The target was a DUF493 domain-containing protein from Cytophagales, possibly just one domain of it.

Target sequence: MKEKFNEAAFKERLEAQTSFPTLYPFKFIVPKKSLAELKALFPNRQLVFKDSSKGNYTSVSFQLMVPNSERILEVYRKAATVEGLIAL

Starting nanobody, numbered sequentially along the chain: QVQLQESGGGLVQAGGSLRLSCAASGSISSFSIFGWYRQAPGKEREFVAGISSGGGTGYADSVKGRFTISRDNAKNTVYLQMNSLKPEDTAVYYCAVGNAIFYPRGSFIEEAFRYWGQGTQVTVSS

A model of the two together, with the target as the first chain:
């Protein structure tokens, strides 16, 4: 069972440290079996991949110009549907 | 930036207990996760236990039921209570912290941890 994401606390911290609009760096780590699922959520993104040293996970990064904190939350909500995903 | 200081290691007989502490200083996120890893001589560093900002925990199978991780947010300190110690628990124990916004319960991969302590030696004699 995935641990519940506290959006309100995250949004508050994000807005305290970020001026909008901004180029926001997303970084996710997924099990290799979940990589295709993650790719399907962001089909028009230039995703950067890096395999873990042990080969069981892949790091996935991209940047997105976002107008406000809610757009960032929308990306995290979408990403949270992916089995085994860690958001950094 | 974050600095980590482990303490509480030492020599203990099999069946005994130790409590490790890791004091964190610097800019620690409210979304921080803490972990304990260990490395025995000639072996790769391995996960021991992790704890999220929300209190969710995860343990390596080899320590489940014997070790308990906890955190004191007021002191920015994480603890590892180690009971029923075995000679195979002998290792240098490292504290680690990272800013994982969310993750699967019990999934504390090494790549999620950005800052690491210098380690504290735990030696369990038979």
């Amino acid at each position: 069972m995935k641990e519940k994401f506290n959006e309100a606390a995250f949004k508050e911290r994000l807005e305290a440290q970020t001026s909008f609009p901004t180029l926001y760096p997303f970084k996710f780590i997924v099990p290799k079996k979940s990589l295709a699922e993650l790719k399907a959520l962001f089909p028009n993104r230039q995703l950067v991949f890096k395999d873990s040293s042990k080969g069981n996970y892949t790091s996935v990064s991209f940047q997105l110009m976002v107008p406000n904190s809610e757009r960032i939350l929308e990306v995290y909500r979408k990403a949270a549907t992916v089995e085994g995903l860690i958001a950094l | 930036q974050v600095q980590l200081q482990e303490s509480g290691g030492g020599l203990v007989q099999a069946g005994g207990s130790l409590r490790l502490s890791c004091a964190a200083s610097g800019s620690i996120s409210s979304f921080s996760i803490f972990g304990w890893y260990r490395q025995a001589p000639g072996k790769e560093r391995e996960f021991v236990a992790g704890i999220s900002s929300g209190g969710g925990t995860g343990y390596a199978d080899s320590v489940k039921g014997r070790f308990t991780i906890s955190r004191d947010n007021a002191k920015n300190t994480v603890y590892l209570q180690m009971n029923s110690l075995k000679p195979e628990d002998t290792a240098v124990y490292y504290c680690a912290v990272g800013n994982a916004i969310f993750y699967p319960r019990g999934s504390f991969i090494e790549e999620a941890f950005r800052y690491w302590g210098q380690g504290t030696q735990v030696t369990v004699s038979s």

Nothing was measured in a lab, and every structure and outcome here was computed.

The first candidate was R105F+I109Q, both in the nanobody's CDR3. R105 had only grazed the target's M1, K2 and E3, while I109 lay against its I29, Y57 and I86. For this variant, predicted affinity declined relative to the starting design. No reliable complex emerged, so the new contacts were unknown. A polar glutamine may have suited that hydrophobic patch poorly, although R105F could also have contributed.

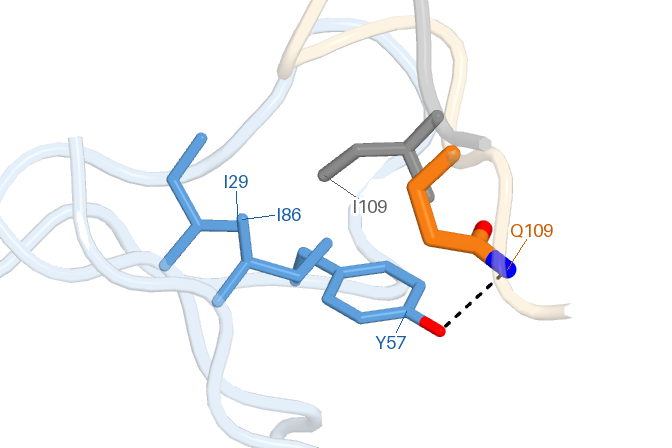
I109Q beside target I29, Y57 and I86, with the old side chain in gray, the new one in orange and target residues in blue. Only one of the repeated predictions is pictured each time, with dashes for its possible hydrogen bonds; a bond that most other predictions lack is treated as absent in the text.

I109T changed that same isoleucine alone, over target I29, Y57 and I86. It was flagged as probably a looser binder than the running best, still the starting design. Its placement on the target was uncertain. Threonine keeps isoleucine's branch near the backbone but is shorter and more polar, so branching alone was apparently not enough.

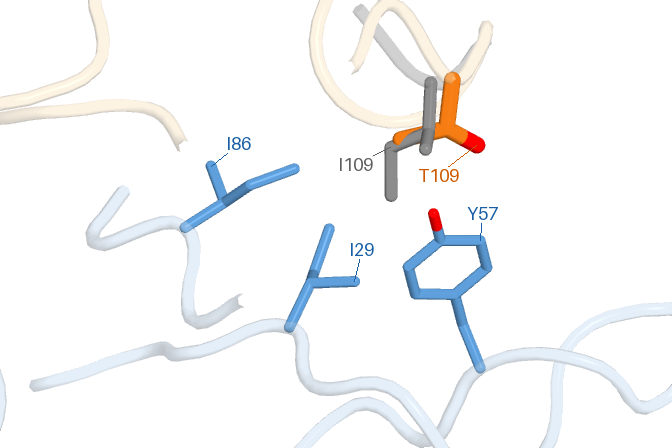
I109T with target I29, Y57 and I86.

S30T+I109F paired a mutation at that site with one in CDR1, where S30 lightly brushed target R13. The variant was predicted to bind less strongly than the running best. Again there was no dependable model of the complex. Phenylalanine is hydrophobic, but its flat ring may have fitted the patch less well than isoleucine, and the effect of S30T could not be separated out.

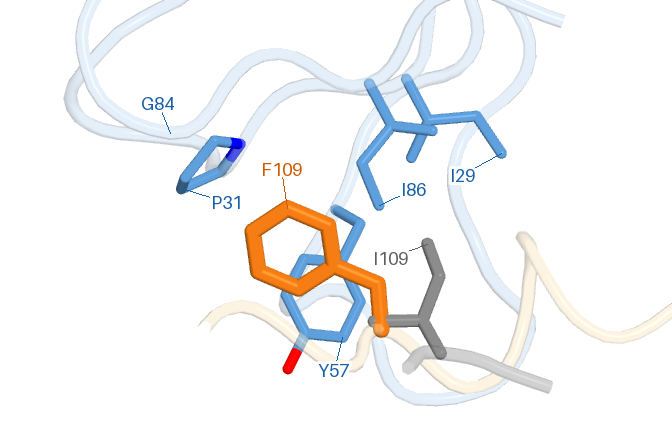
I109F with target I29, P31, Y57, G84 and I86.

Next came S29N+A100G+R105Y. In CDR1, S29 hydrogen-bonded to target R13. In CDR3, A100 sat at the fringe of target I86, A87 and L88, and R105 at the fringe of the target's first three residues. It seemed that these mutations left predicted affinity lower. With no trustworthy structure, the cause stayed open. Asparagine might have disturbed the hydrogen bond, or glycine might have made the loop too flexible.

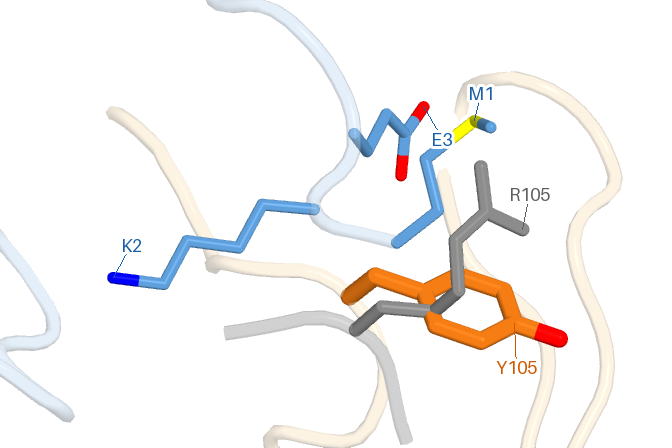
R105Y with target M1, K2 and E3.

A100V+R105E altered the same two CDR3 positions, with their faint contacts to target I86–L88 and M1–E3. For this variant, predicted affinity improved, and it became the running best. V100 now rested against target I86 and L88, plausibly filling space that alanine had left empty. E105 only skimmed target M1 and E3, and the nanobody's Y103 lost a hydrogen bond to E3. The added hydrophobic contact was the more obvious explanation, but neither mutation was tried alone.

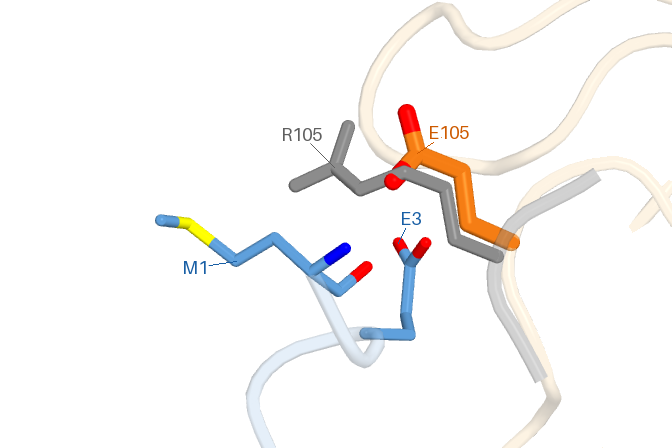
R105E with target M1 and E3.

S30Q+I101Y+F102D followed. S30 by then hydrogen-bonded to target R13. In CDR3, I101 nestled against target F5, F10, Y76, A87 and L88, and F102 against F5, Y76, A80, L85 and A87. Both also made backbone hydrogen bonds with A87. The candidate was flagged as probably far looser than the running best, and no convincing complex was found. Burying aspartate among nonpolar groups would be costly, and tyrosine may have been too large, though the three effects could not be untangled.

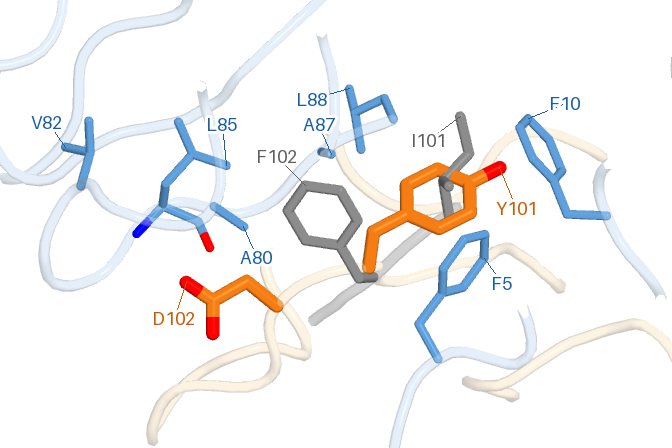
I101Y+F102D with target F5, F10, A80, V82, L85, A87 and L88.

A112I enlarged a CDR3 residue that made only glancing contact with target I29 and L88. The variant was predicted to bind much less strongly, and it could not be placed reliably. Isoleucine may have crowded the interface or reshaped the loop. A light contact evidently did not guarantee room for a bigger side chain.

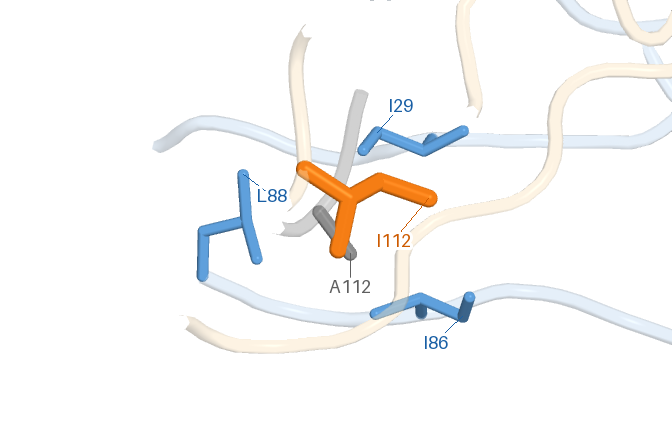
A112I laid onto the earlier design's pose, with target I29, I86 and L88.

Y103R replaced a CDR3 tyrosine that leaned on target I86. It seemed that this mutation left predicted affinity higher, and it was carried forward into the running best. R103 kept the contact with I86 and added a salt bridge to target E3. A long, positively charged side chain likely suited the spot because it could lie against a hydrophobic residue while its tip reached an acidic one.

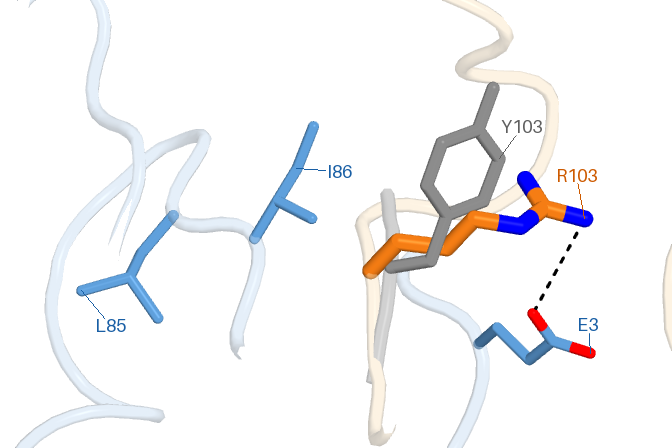
Y103R with target E3, L85 and I86.

S52T+R103K+S107A changed that arginine, with its links to target E3 and I86, along with two serines. The nanobody's S52, in CDR2, grazed target E3, and its S107, in CDR3, grazed I86. For this variant, predicted affinity improved greatly, and all three mutations joined the running best.

K103 preserved the salt bridge and the I86 contact, lay more closely against E3, and formed a backbone hydrogen bond with it. T52 and A107 remained peripheral, and the hydrogen bond to target R13 passed from the nanobody's S30 back to S29. Lysine may have let the target's N-terminal segment settle closer, but the gain belonged to the three mutations together.

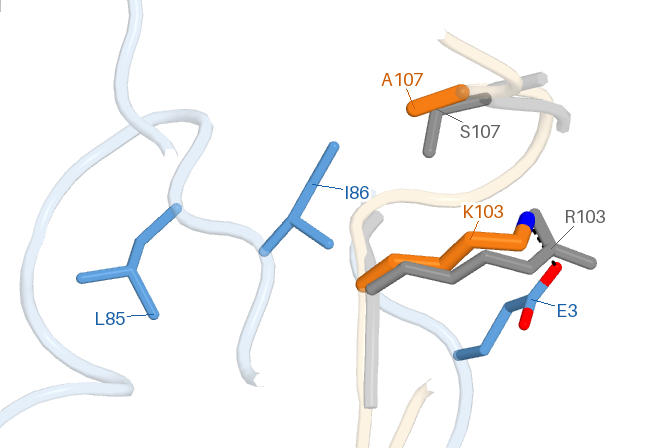
R103K+S107A with target E3, L85 and I86.

K103L+E105R came next. K103 engaged target E3 and I86, while E105 now rested against E3 and shared a backbone hydrogen bond with target M1. The pair was flagged as probably far looser than the running best. L103 retained the I86 contact but lost every link to E3, and R105 kept only the backbone bond to M1. The nanobody's T52 picked up contacts with E3, and its P104 with L85. Losing the charge at 103 was a likely cause, since arginine at 105 formed no replacement salt bridge.

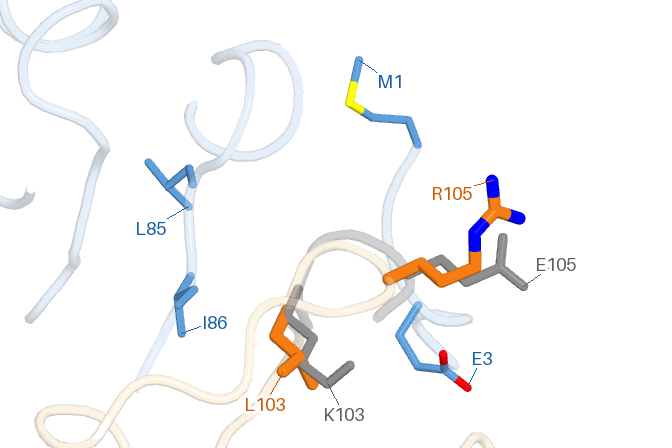
K103L+E105R with target M1, E3, L85 and I86.

I101V+K103R+I109L made three conservative swaps. I101 sat among target F5, F10, Y76, A87 and L88, K103 spanned E3 and I86, and I109 now touched Y57 and I86. The variant was predicted to bind much less strongly. The shorter V101 no longer reached L88, R103 kept its bonds to E3 but lay less snugly against it, and L109 touched the same residues as isoleucine. Nearby, P104 gained contact with target L85 and I86, while V100 lost I86 and E105 lost E3. Several small changes in fit may have added up.

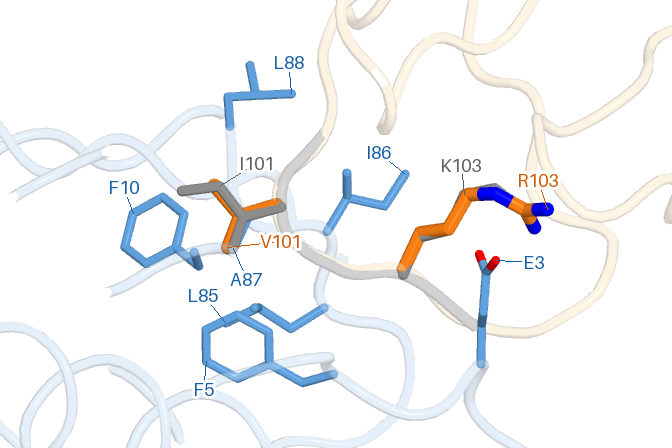
I101V+K103R with target E3, F5, F10, L85, I86, A87 and L88.

In S29D+F102I+A112P, the outgoing residues were S29, hydrogen-bonded to target R13, F102, set among F5, Y76, A80, L85 and A87, and A112, at the edge of I29 and L88. It seemed that the combination left predicted affinity far lower. No credible complex showed whether aspartate could pair with R13. Isoleucine may have underfilled the space of the aromatic ring, and proline may have distorted CDR3.

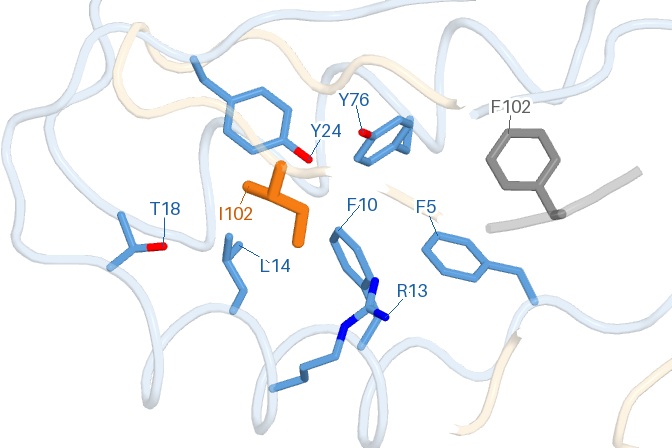
F102I laid onto the earlier design's pose, with target F5, F10, R13, L14, T18, Y24 and Y76.

F31M+I109M put methionine at two hydrophobic sites. F31, in CDR1, lay along A9, F10 and R13 of a target helix, and I109 covered target Y57 and I86. For this variant, predicted affinity declined sharply, and the binding mode was unresolved. Methionine is nonpolar but flexible, so it may have lacked the defined shape needed at one or both sites.

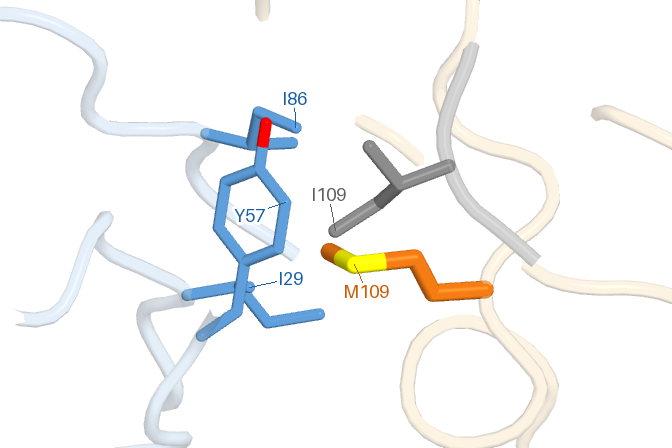
I109M with target I29, Y57 and I86.

P104I replaced a CDR3 proline whose one steady contact was target G84. It was flagged as probably far looser than the running best. Yet I104 touched target A80, G84 and L85 and made a backbone hydrogen bond with L85, while T52 and E111 also gained contacts. The losses lay elsewhere, in the K103 salt bridge to target E3, the E105 backbone bond to M1 and the S29 bond to R13. Proline's rigid ring may have held the loop in a shape that served its neighbors.

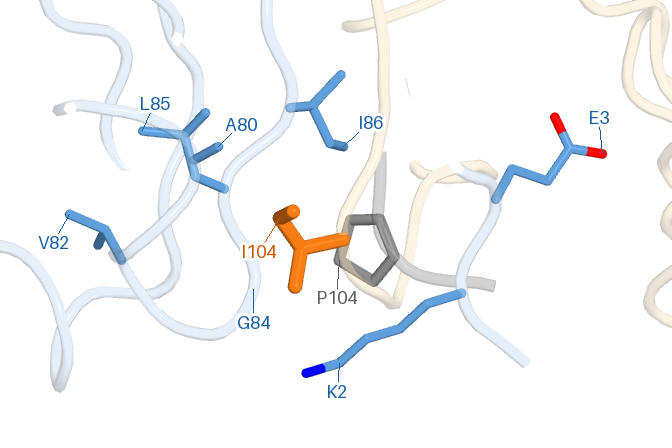
P104I with target K2, E3, A80, V82, G84, L85 and I86.

S32N+P104Y combined a mutation at S32, a CDR1 residue with no lasting target contact, with another at the proline beside target G84. The variant was predicted to bind less strongly. N32 stayed clear of the target, Y104 touched G84 and I86, and V100 regained L88. However, S29 lost its bond to target R13, F31 lost F10, and E111 lost the target's S52. Either mutation could have shifted the loops enough to outweigh the new contacts.

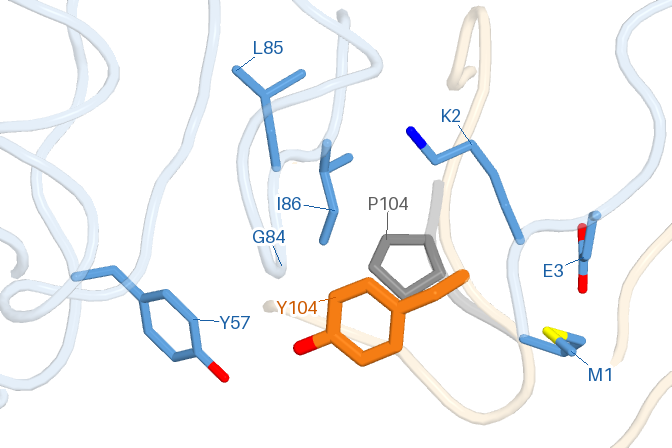
P104Y with target M1, K2, E3, Y57, G84, L85 and I86.

F102L+P104R altered the phenylalanine lodged among target F5, Y76, A80, L85 and A87, together with the proline at G84. It seemed that the pair left predicted affinity far lower. L102 no longer reached Y76 or L85. R104 hydrogen-bonded to the backbones of target A80, T81 and L85 and lay along E83–L85, but K103 lost its backbone bond and close fit to E3, and S29 lost R13. A smaller hydrophobic anchor and an altered loop could both have contributed.

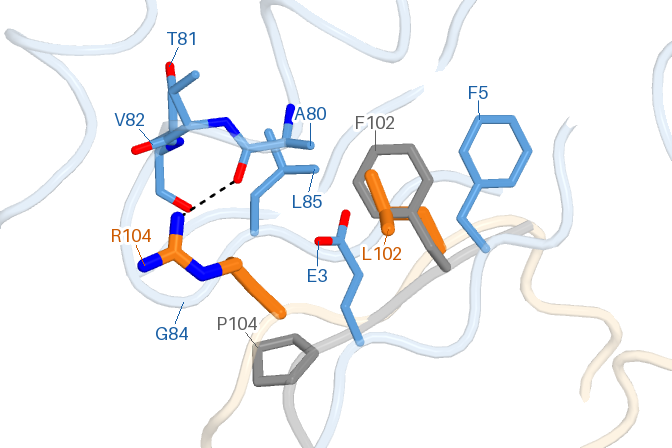
F102L+P104R with target E3, F5, A80, T81, V82, G84 and L85.

I109F was then tried alone, replacing the isoleucine against target Y57 and I86. For this variant, predicted affinity declined steeply. F109 kept both contacts and added target I29, but V100 lost I86, E105 lost E3, and S29 lost its bond to R13. The larger ring probably nudged the rest of the interface out of place. Together with the other mutations here, this suggested a need for isoleucine's particular shape as well as its hydrophobicity.

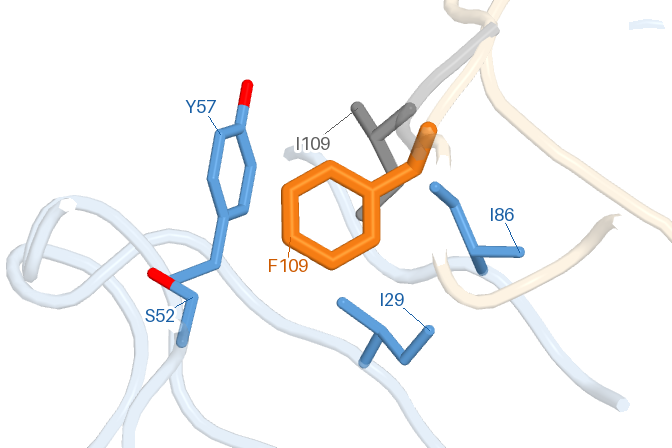
I109F with target I29, S52, Y57 and I86.

I101F+P104M changed the isoleucine enclosed by target F5, F10, Y76, A87 and L88, and the proline next to G84. The candidate was flagged as probably far looser than the running best, and it yielded no reliable complex. Phenylalanine may have overfilled the site, as tyrosine may have earlier, while methionine removed proline's backbone constraint. Their separate effects were unknown.

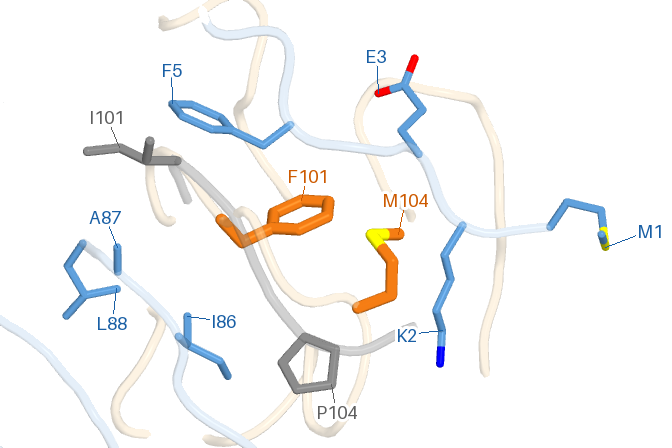
I101F+P104M with target M1, K2, E3, F5, I86, A87 and L88.

The best design overall carried S52T+A100V+Y103K+R105E+S107A. It had a confidently modelled interface and was predicted to bind far more strongly than the starting nanobody.

Final sequence: QVQLQESGGGLVQAGGSLRLSCAASGSISSFSIFGWYRQAPGKEREFVAGITSGGGTGYADSVKGRFTISRDNAKNTVYLQMNSLKPEDTAVYYCAVGNVIFKPEGAFIEEAFRYWGQGTQVTVSS

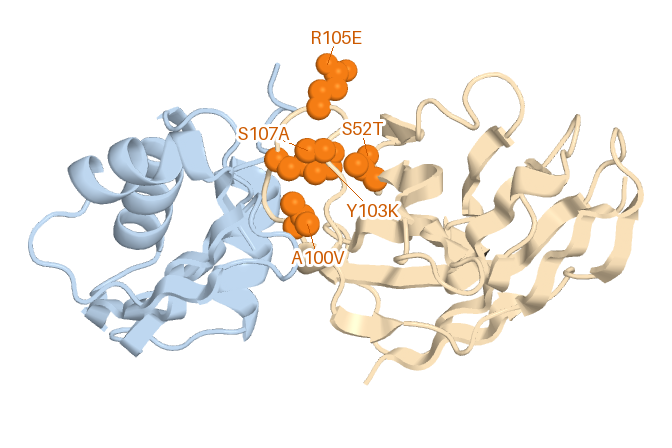
The whole final complex, with the target in pale blue, the nanobody in pale orange and the side chains that differ from the start as orange spheres.

The predictions favored a binder whose CDR3 closely matched the target's hydrophobic surface. I101 and F102 formed the core, with their side chains against target F5, F10, Y76, A80 and L85, A87 and L88, and their backbones bonded to A87. The branched aliphatic V100 and I109 covered target I86, with I109 also reaching Y57. Position 103 favored a long positive side chain that could span target I86 and E3, with lysine in the best combination. Around these, P104 appeared to shape the loop, E105 met target M1 and E3, and E111 touched the target's S52. In CDR1, the aromatic F31 and small polar S29 engaged the helix bearing R13.

The predictions argued against polar or differently shaped side chains at binder position 109, bulk at 112, and replacing the proline at 104. Resizing 101 or 102, adding charge at 102 and removing it at 103 also fared poorly, though only in combination with other mutations. Extra contact at one position was not favored when it cost the established links to target E3, I86 or R13.